A minibinder against a metal-binding protein from Streptomycetaceae

A tyrosine, with a broad ring for packing and a hydroxyl for hydrogen bonding, stood in a loop near the end of the target, a metal-binding protein from Streptomycetaceae. A helical minibinder of 70 residues was modelled against the site around it and altered one substitution at a time. The structures and binding effects described here may be plausible, but all were computed and none was measured.

Target sequence: MNVNANRVRPRRGRLAAASAICALLAVTGCSSSSSGGSSSTTTPTSPPAGTASGAAARIVIKDFLFNPASLTVAPGTVVTVLNEDKTPHTATATDSKAFDTGTIAGGKSATFKAPATAGNYSYICNIHQYMKGTLTVR

Starting binder: DIFFEMTIRFLLRNYGDSEERMYEYLKRFSLREAKDFMRFVERWILENGVFNADIRRLMRVLQDVIAEKQ

Backbone model:
């Protein structure tokens, strides 16, 4: 009776239905190797370990965490912070003059410019001060 | 708040890996109780230095409960 109504919000996310559709697509495309569709030609493959040089650098907030927890960027890099939580967050340097996104509403994003001075910059969510990250500028 | 501390310990011990069971437990809180519990959980984290996946899961479920009751 009412049990099913409460389960209508299945952020329980193990929705097999969605996975089933992905499985079908994967099966149909798995033999595309015949066309050399493997993108081995452009294994420009992401830089390892959260390093981003002059390109879009991204921090994703989810489950009260910054991902990646430690990010290295070049000076002046524009960093995008995407808030995937429902609750608002910030990305605020401990020295707040270095950078501060301000409040990022749930599901929204904001950007900041990495400091021009090389160094390690600790940052937090100013609302949830147990949320910590590090931005390294080099 | 002995009740909230016991509640954290109970939920983490028994339902720490189950959002469904945590939700079924927490949905019985009033809006005020849920908000007070969230505030307590946040203080608990800072005081005990514990911030693991199970606590984050608890916070996410509790936030969903709060949002539903508004």

In the starting model, Glu42, Ile45 and Leu46 of the binder's third helix gathered around the target's Tyr130. The binder's Phe51, in the following loop, and Met59, in the fourth helix, each touched both that tyrosine and target Phe64. The fourth helix also set Arg56 against target Asp63, Phe64 and Leu65, and Gln63 against target Thr87. Salt bridges joined binder Arg60 to target Asp63 and binder Asp64 to target Lys86. This design was the first running best, and each new design was made from the running best and compared with it.

The first design changed Ile45 to Leu, at a third-helix position that lay against target Tyr130. Predicted binding was weaker, and the binder could not be placed reliably on the target. The two side chains are equal in size, so the fit against the tyrosine may have depended on where the chain branched.

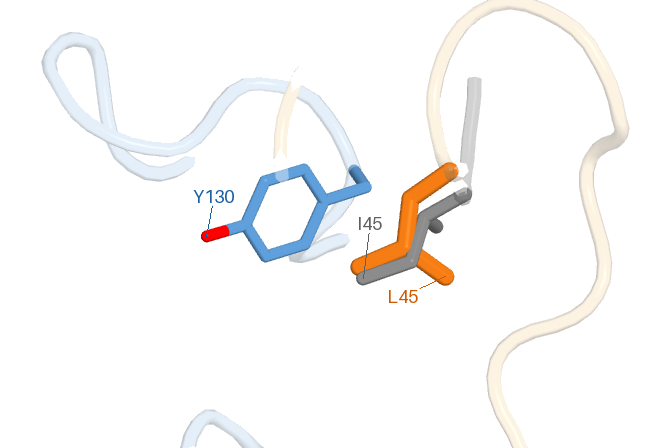
Ile45 to Leu laid onto the earlier pose, with the old side chain in gray, the new one in orange and target Tyr130 in blue. Here and below, any dashes link polar atoms that lie close in one sampled model; the discussion ignores those that don't recur across predictions.

Phe51 to Val altered the loop residue that rested on target Phe64 and Tyr130. This design came out behind in the prediction and yielded no trustworthy pose. Valine was probably too short to span the two aromatic rings.

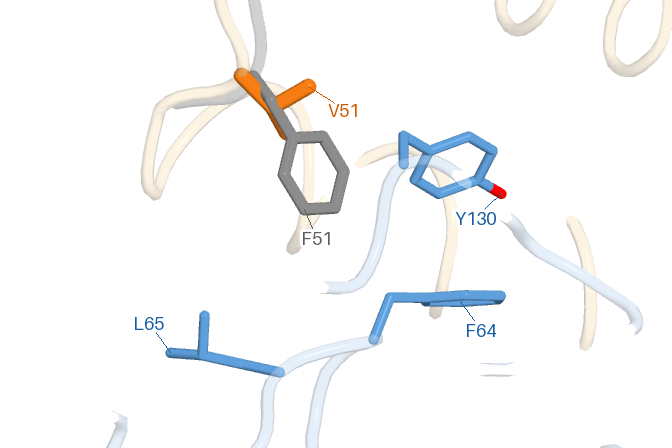
Phe51 to Val, with target Phe64, Leu65 and Tyr130.

In the fourth helix, Gln63 to Ser shortened a side chain that lay on target Thr87. Predicted binding was essentially unchanged, and the substitution was not kept. Serine made no lasting contact, but the binder shifted and its Asp64 settled against target Lys86, which may have offset the loss.

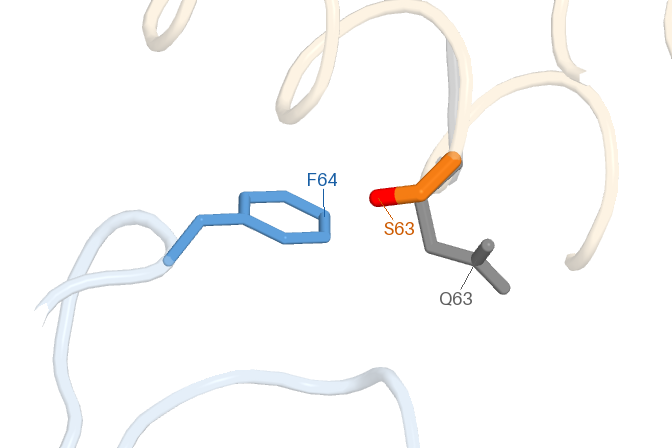
Gln63 to Ser, with target Phe64.

Glu42 to Ile removed a third-helix carboxylate from a residue that both leaned on target Tyr130 and hydrogen bonded to it. The result was a large predicted loss, with no dependable placement of the binder. An isoleucine side chain can pack but cannot accept a hydrogen bond, which suggested that the polar part of this contact mattered.

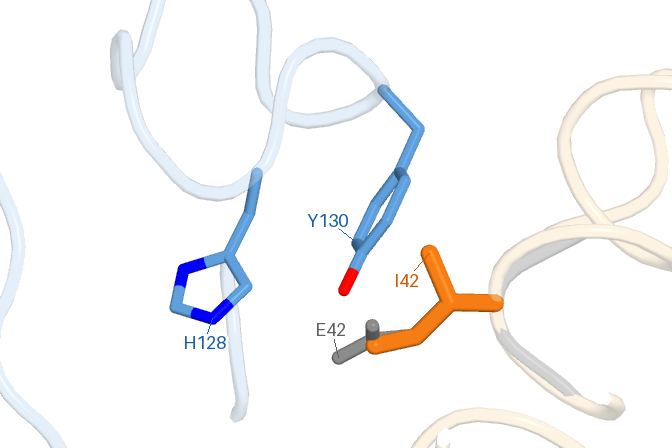
Glu42 to Ile laid onto the earlier pose, with target His128 and Tyr130.

Glu20 to Asp shortened an acid in the second helix that had no regular partner on the target. The design came out level with the running best in the prediction. The pose moved, but aspartate likewise found no partner.

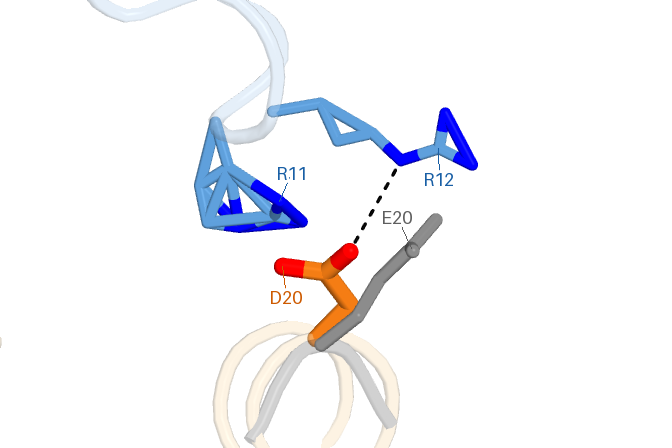
Glu20 to Asp, with target Arg11 and Arg12.

Near the end of the fourth helix, Glu68 to Gln neutralized a residue that made no sustained target contact. Binding was expected to be about as strong as before. Glutamine also stayed free of the target, despite a shift in pose.

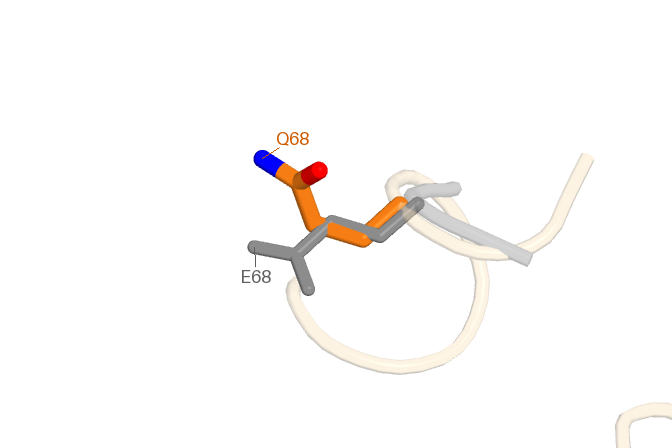
Glu68 to Gln, with no target residue close enough to draw.

Glu68 to Ala cut the same unengaged side chain back to a methyl group. There was no clear predicted gain or loss. The binder moved without bringing alanine into steady contact, and neither charge nor length seemed important here. The starting design remained the running best.

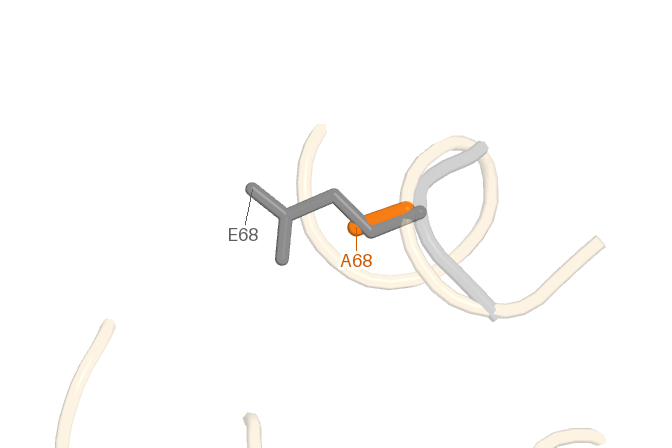
Glu68 to Ala, with no target residue in range.

Glu42 to Asp kept the carboxylate of the residue that packed and hydrogen bonded against target Tyr130, but shortened its reach by a methylene group. Predicted binding was far stronger, and this design became the running best. Aspartate preserved both interactions with the tyrosine. In the adjusted pose, binder Gln63 lay against target Asp85 and formed hydrogen bonds to it and to the backbone of target Lys86, while binder Met59 drew away from Tyr130. The shorter, less flexible acid may have held the tyrosine in a way that also seated the fourth helix better.

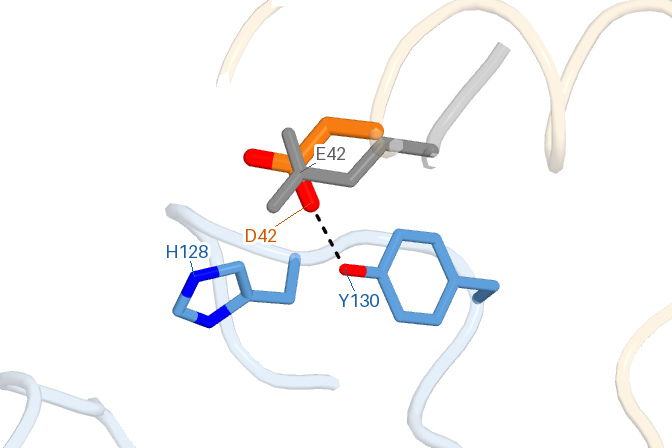
Glu42 to Asp, with target His128 and Tyr130.

With Asp42 carried forward, Arg60 to Pro replaced the fourth-helix residue that lay along target Asp63 and formed a salt bridge with it. The design was far inferior by the score, and its pose was uncertain. Proline lacks both the positive charge and the backbone amide hydrogen used within a helix, so either the missing ion pair or a distorted helix could have been responsible.

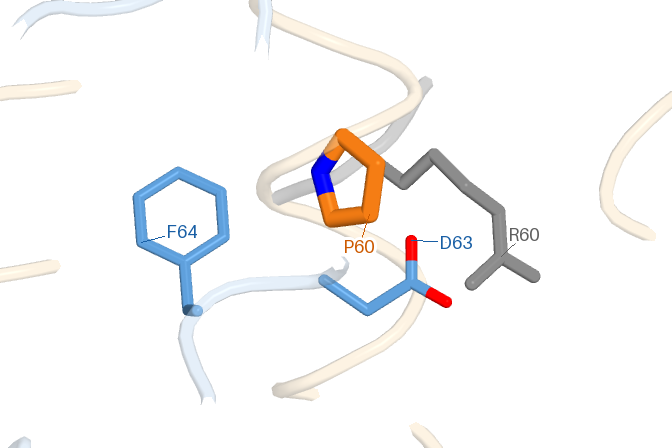
Arg60 to Pro laid onto the earlier pose, with target Asp63 and Phe64.

Ala67 to Tyr put a large ring where a methyl group of the fourth helix had met target Lys86. Predicted binding held about steady, and alanine was retained. The new ring also rested on the lysine, while the pose shifted and binder Gln63 lost its hydrogen bond to target Asp85. The extra surface apparently offered no net benefit.

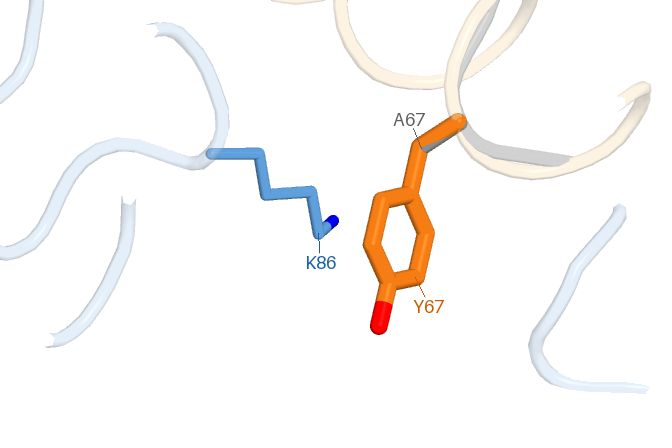
Ala67 to Tyr, with target Lys86.

Met59 to Leu changed a fourth-helix residue that now touched only target Phe64. This design was expected to be a stronger binder and became the running best. Leucine reached both Phe64 and Tyr130 of the target in a shifted pose, although binder Gln63 gave up its hydrogen bond to target Asp85. A branched side chain with less freedom than methionine plausibly filled the space between the rings more snugly.

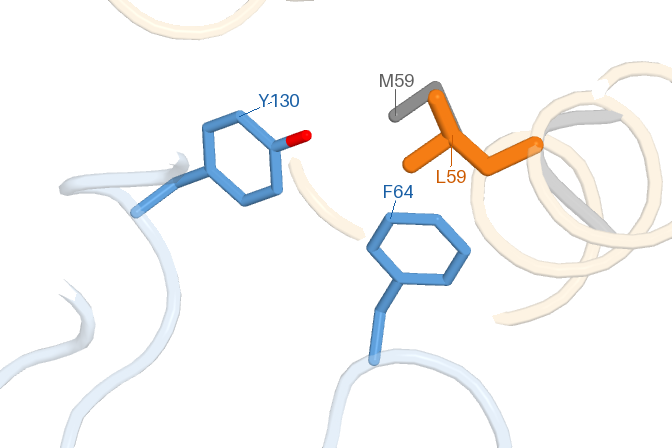
Met59 to Leu, with target Phe64 and Tyr130.

On the binder carrying Asp42 and Leu59, Ala67 to Ile enlarged a residue that by then only grazed target Lys86. The design came out behind in the prediction. Isoleucine lay against the lysine, and binder Arg56 gained packing on target Asp63 and Phe64 and a hydrogen bond to the Asp63 backbone. However, binder Gln63 lost its contact with target Asp85 and its hydrogen bonds to the backbone of target Lys86 and Thr87. The added bulk may have levered the helix away from that loop, at a cost the new contacts did not repay.

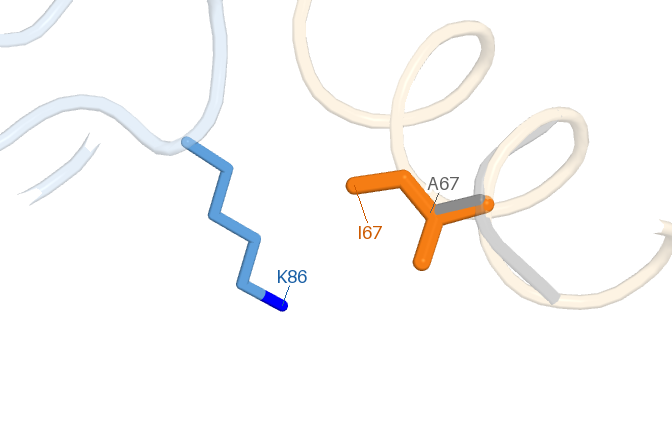
Ala67 to Ile, with target Lys86.

Ser18 to Asp added a charge in a binder loop, at a position with no persistent target contact. By the score, the design was on a par with the running best, and it was not adopted. The pose shifted, but aspartate remained outside the interface.

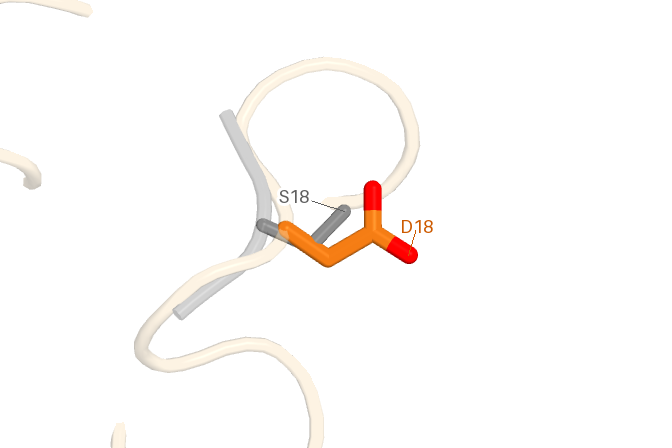
Ser18 to Asp, with no target residue near enough to show.

Phe51 to Val was then made in the presence of Asp42 and Leu59, where the loop phenylalanine still bridged target Phe64 and Tyr130. Predicted binding was much weaker. The binder shifted, and valine reached the tyrosine but not Phe64. This supported the earlier inference that the position needed a side chain large enough to meet both rings.

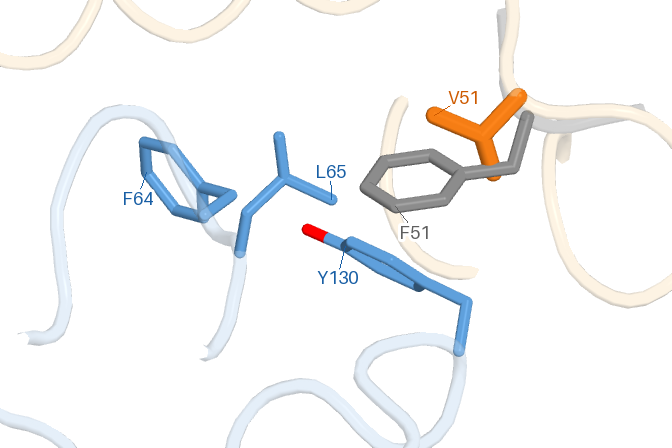
Phe51 to Val, shown beside target Phe64, Leu65 and Tyr130.

Ile55 to Val trimmed a fourth-helix residue that had no consistent contact with the target. The prediction scarcely distinguished the two designs, so isoleucine stayed. Valine was equally unengaged in the shifted pose, and the binder appeared to tolerate the missing carbon.

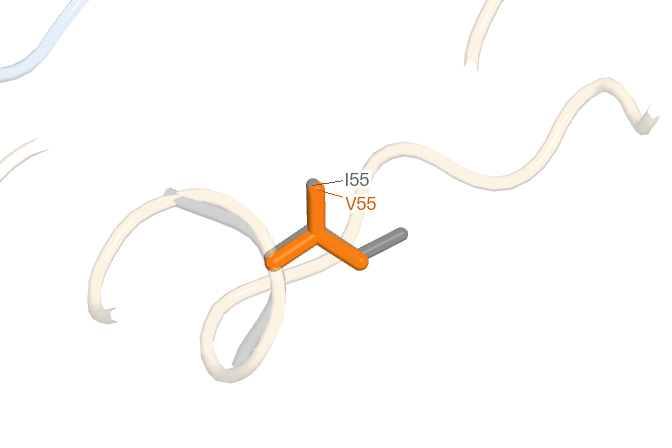
Ile55 to Val, with no target residue within drawing distance.

Arg56 to Leu exchanged a long, charged fourth-helix side chain, which in the running best rested on Leu65 in a target strand, for a shorter hydrocarbon. A large predicted loss followed. Leucine only brushed target Asp63, Phe64 and Leu65, and binder Phe51 slid from Phe64 onto Leu65. The loss of arginine's reach or charge may thus have disturbed the neighbouring aromatic packing.

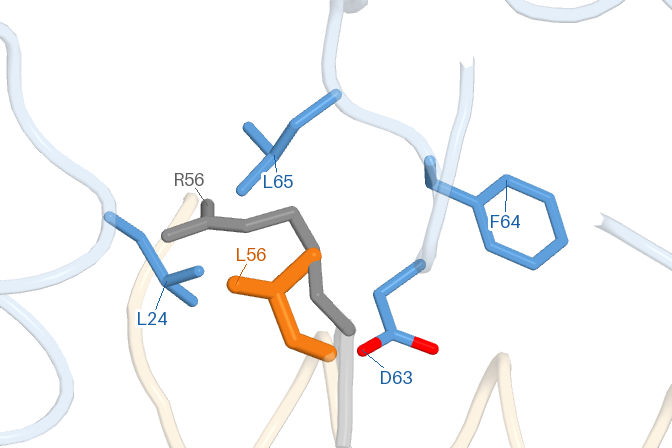
Arg56 to Leu, with target Leu24, Asp63, Phe64 and Leu65.

Arg56 to Tyr placed an aromatic ring at the same contact with target Leu65. This design came out far behind in the prediction. Tyrosine packed against target Phe64 and Leu65, but the binder adopted a different pose. Taken with the leucine result, this suggested that nonpolar surface could not stand in for a long, flexible, positively charged side chain.

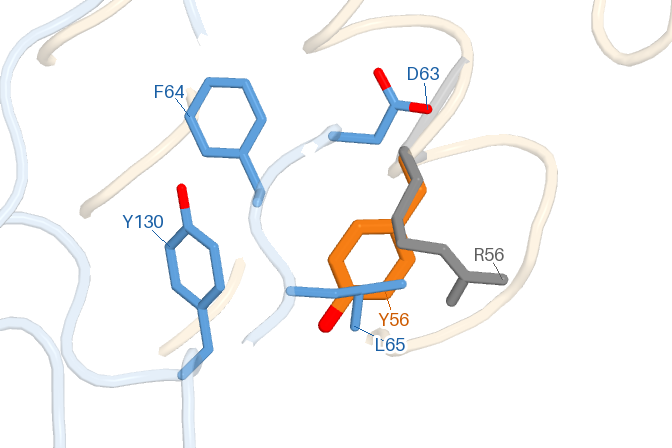
Arg56 to Tyr, with target Asp63, Phe64, Leu65 and Tyr130.

Leu59 to Ile moved the branch point of the residue lying against target Phe64 and Tyr130. The design was expected to be a much weaker binder. Isoleucine still touched both rings, but the pose shifted, and binder Gln63 lost its packing on target Asp85 and its hydrogen bonds to the backbone of target Lys86 and Thr87. Branching next to the backbone, which neither methionine nor leucine has, may have changed how the fourth helix sat.

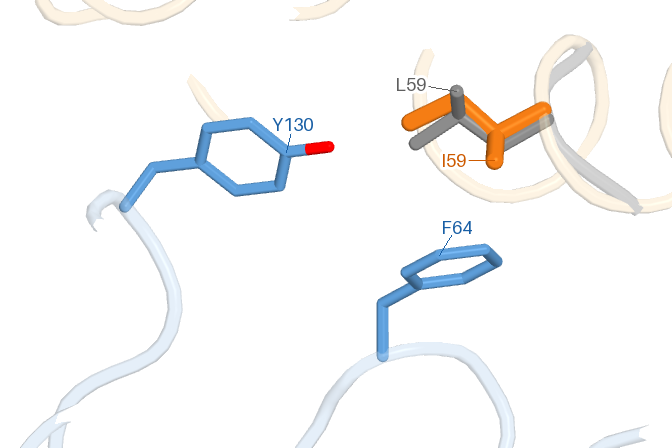
Leu59 to Ile, with target Phe64 and Tyr130.

Arg39 to Glu reversed the charge of a third-helix residue that had no stable target contact. Predicted binding was about the same, and the running best stood. Glutamate gained no partner as the pose shifted, so charge at this position seemed to matter little.

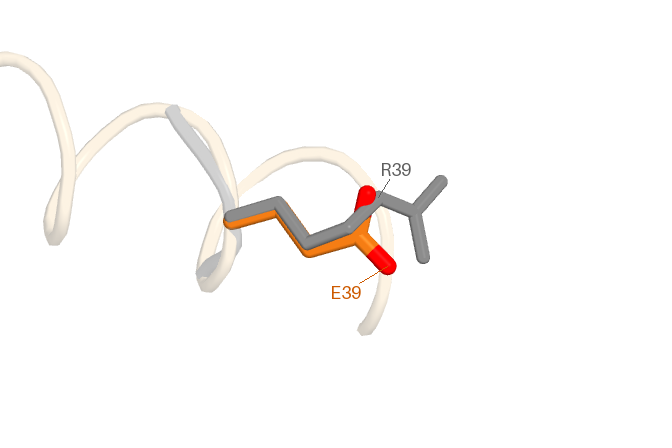
Arg39 to Glu, with no target residue close enough to appear.

The best design overall carried Glu42 to Asp and Met59 to Leu. It was far superior to the starting design by the score, and its interface was modelled with confidence.

Final binder: DIFFEMTIRFLLRNYGDSEERMYEYLKRFSLREAKDFMRFVDRWILENGVFNADIRRLLRVLQDVIAEKQ

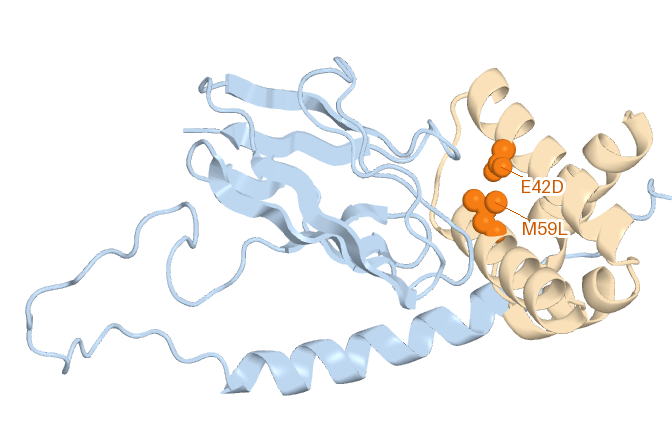
The whole final complex, with the target in pale blue, the binder in pale orange and the substituted side chains, Asp42 and Leu59, as orange spheres.

The predictions favored a binder that fitted closely around the target's Tyr130 and Phe64. At binder position 42 they preferred a short acid that hydrogen bonded to the tyrosine, with aspartate well ahead of glutamate and isoleucine far behind. Binder Ile45 and Leu46 packed around the same ring, the latter also touching target Gln129. Both target rings were met by a large aromatic side chain at binder position 51 and by leucine at position 59.

Along the fourth helix, the favored design kept long, polar side chains: Arg56 on target Leu65, Arg60 paired with target Asp63, and Gln63 against target Asp85 and hydrogen bonded to the backbone of target Lys86 and Thr87. That glutamine was dispensable in the starting design, but later designs that lost its backbone hydrogen bonds were predicted to bind more weakly. Binder Asp64 paired with target Lys86, although, like Leu46, it was never varied.

The substitutions tried at binder positions 18, 20, 39, 55 and 68 made little predicted difference, and added bulk at 67 brought no gain. The predictions argued against shrinking Phe51, replacing Arg56 with leucine or tyrosine, putting proline at position 60, and treating leucine and isoleucine as interchangeable at positions 45 and 59, where shape appeared to matter even when size was unchanged.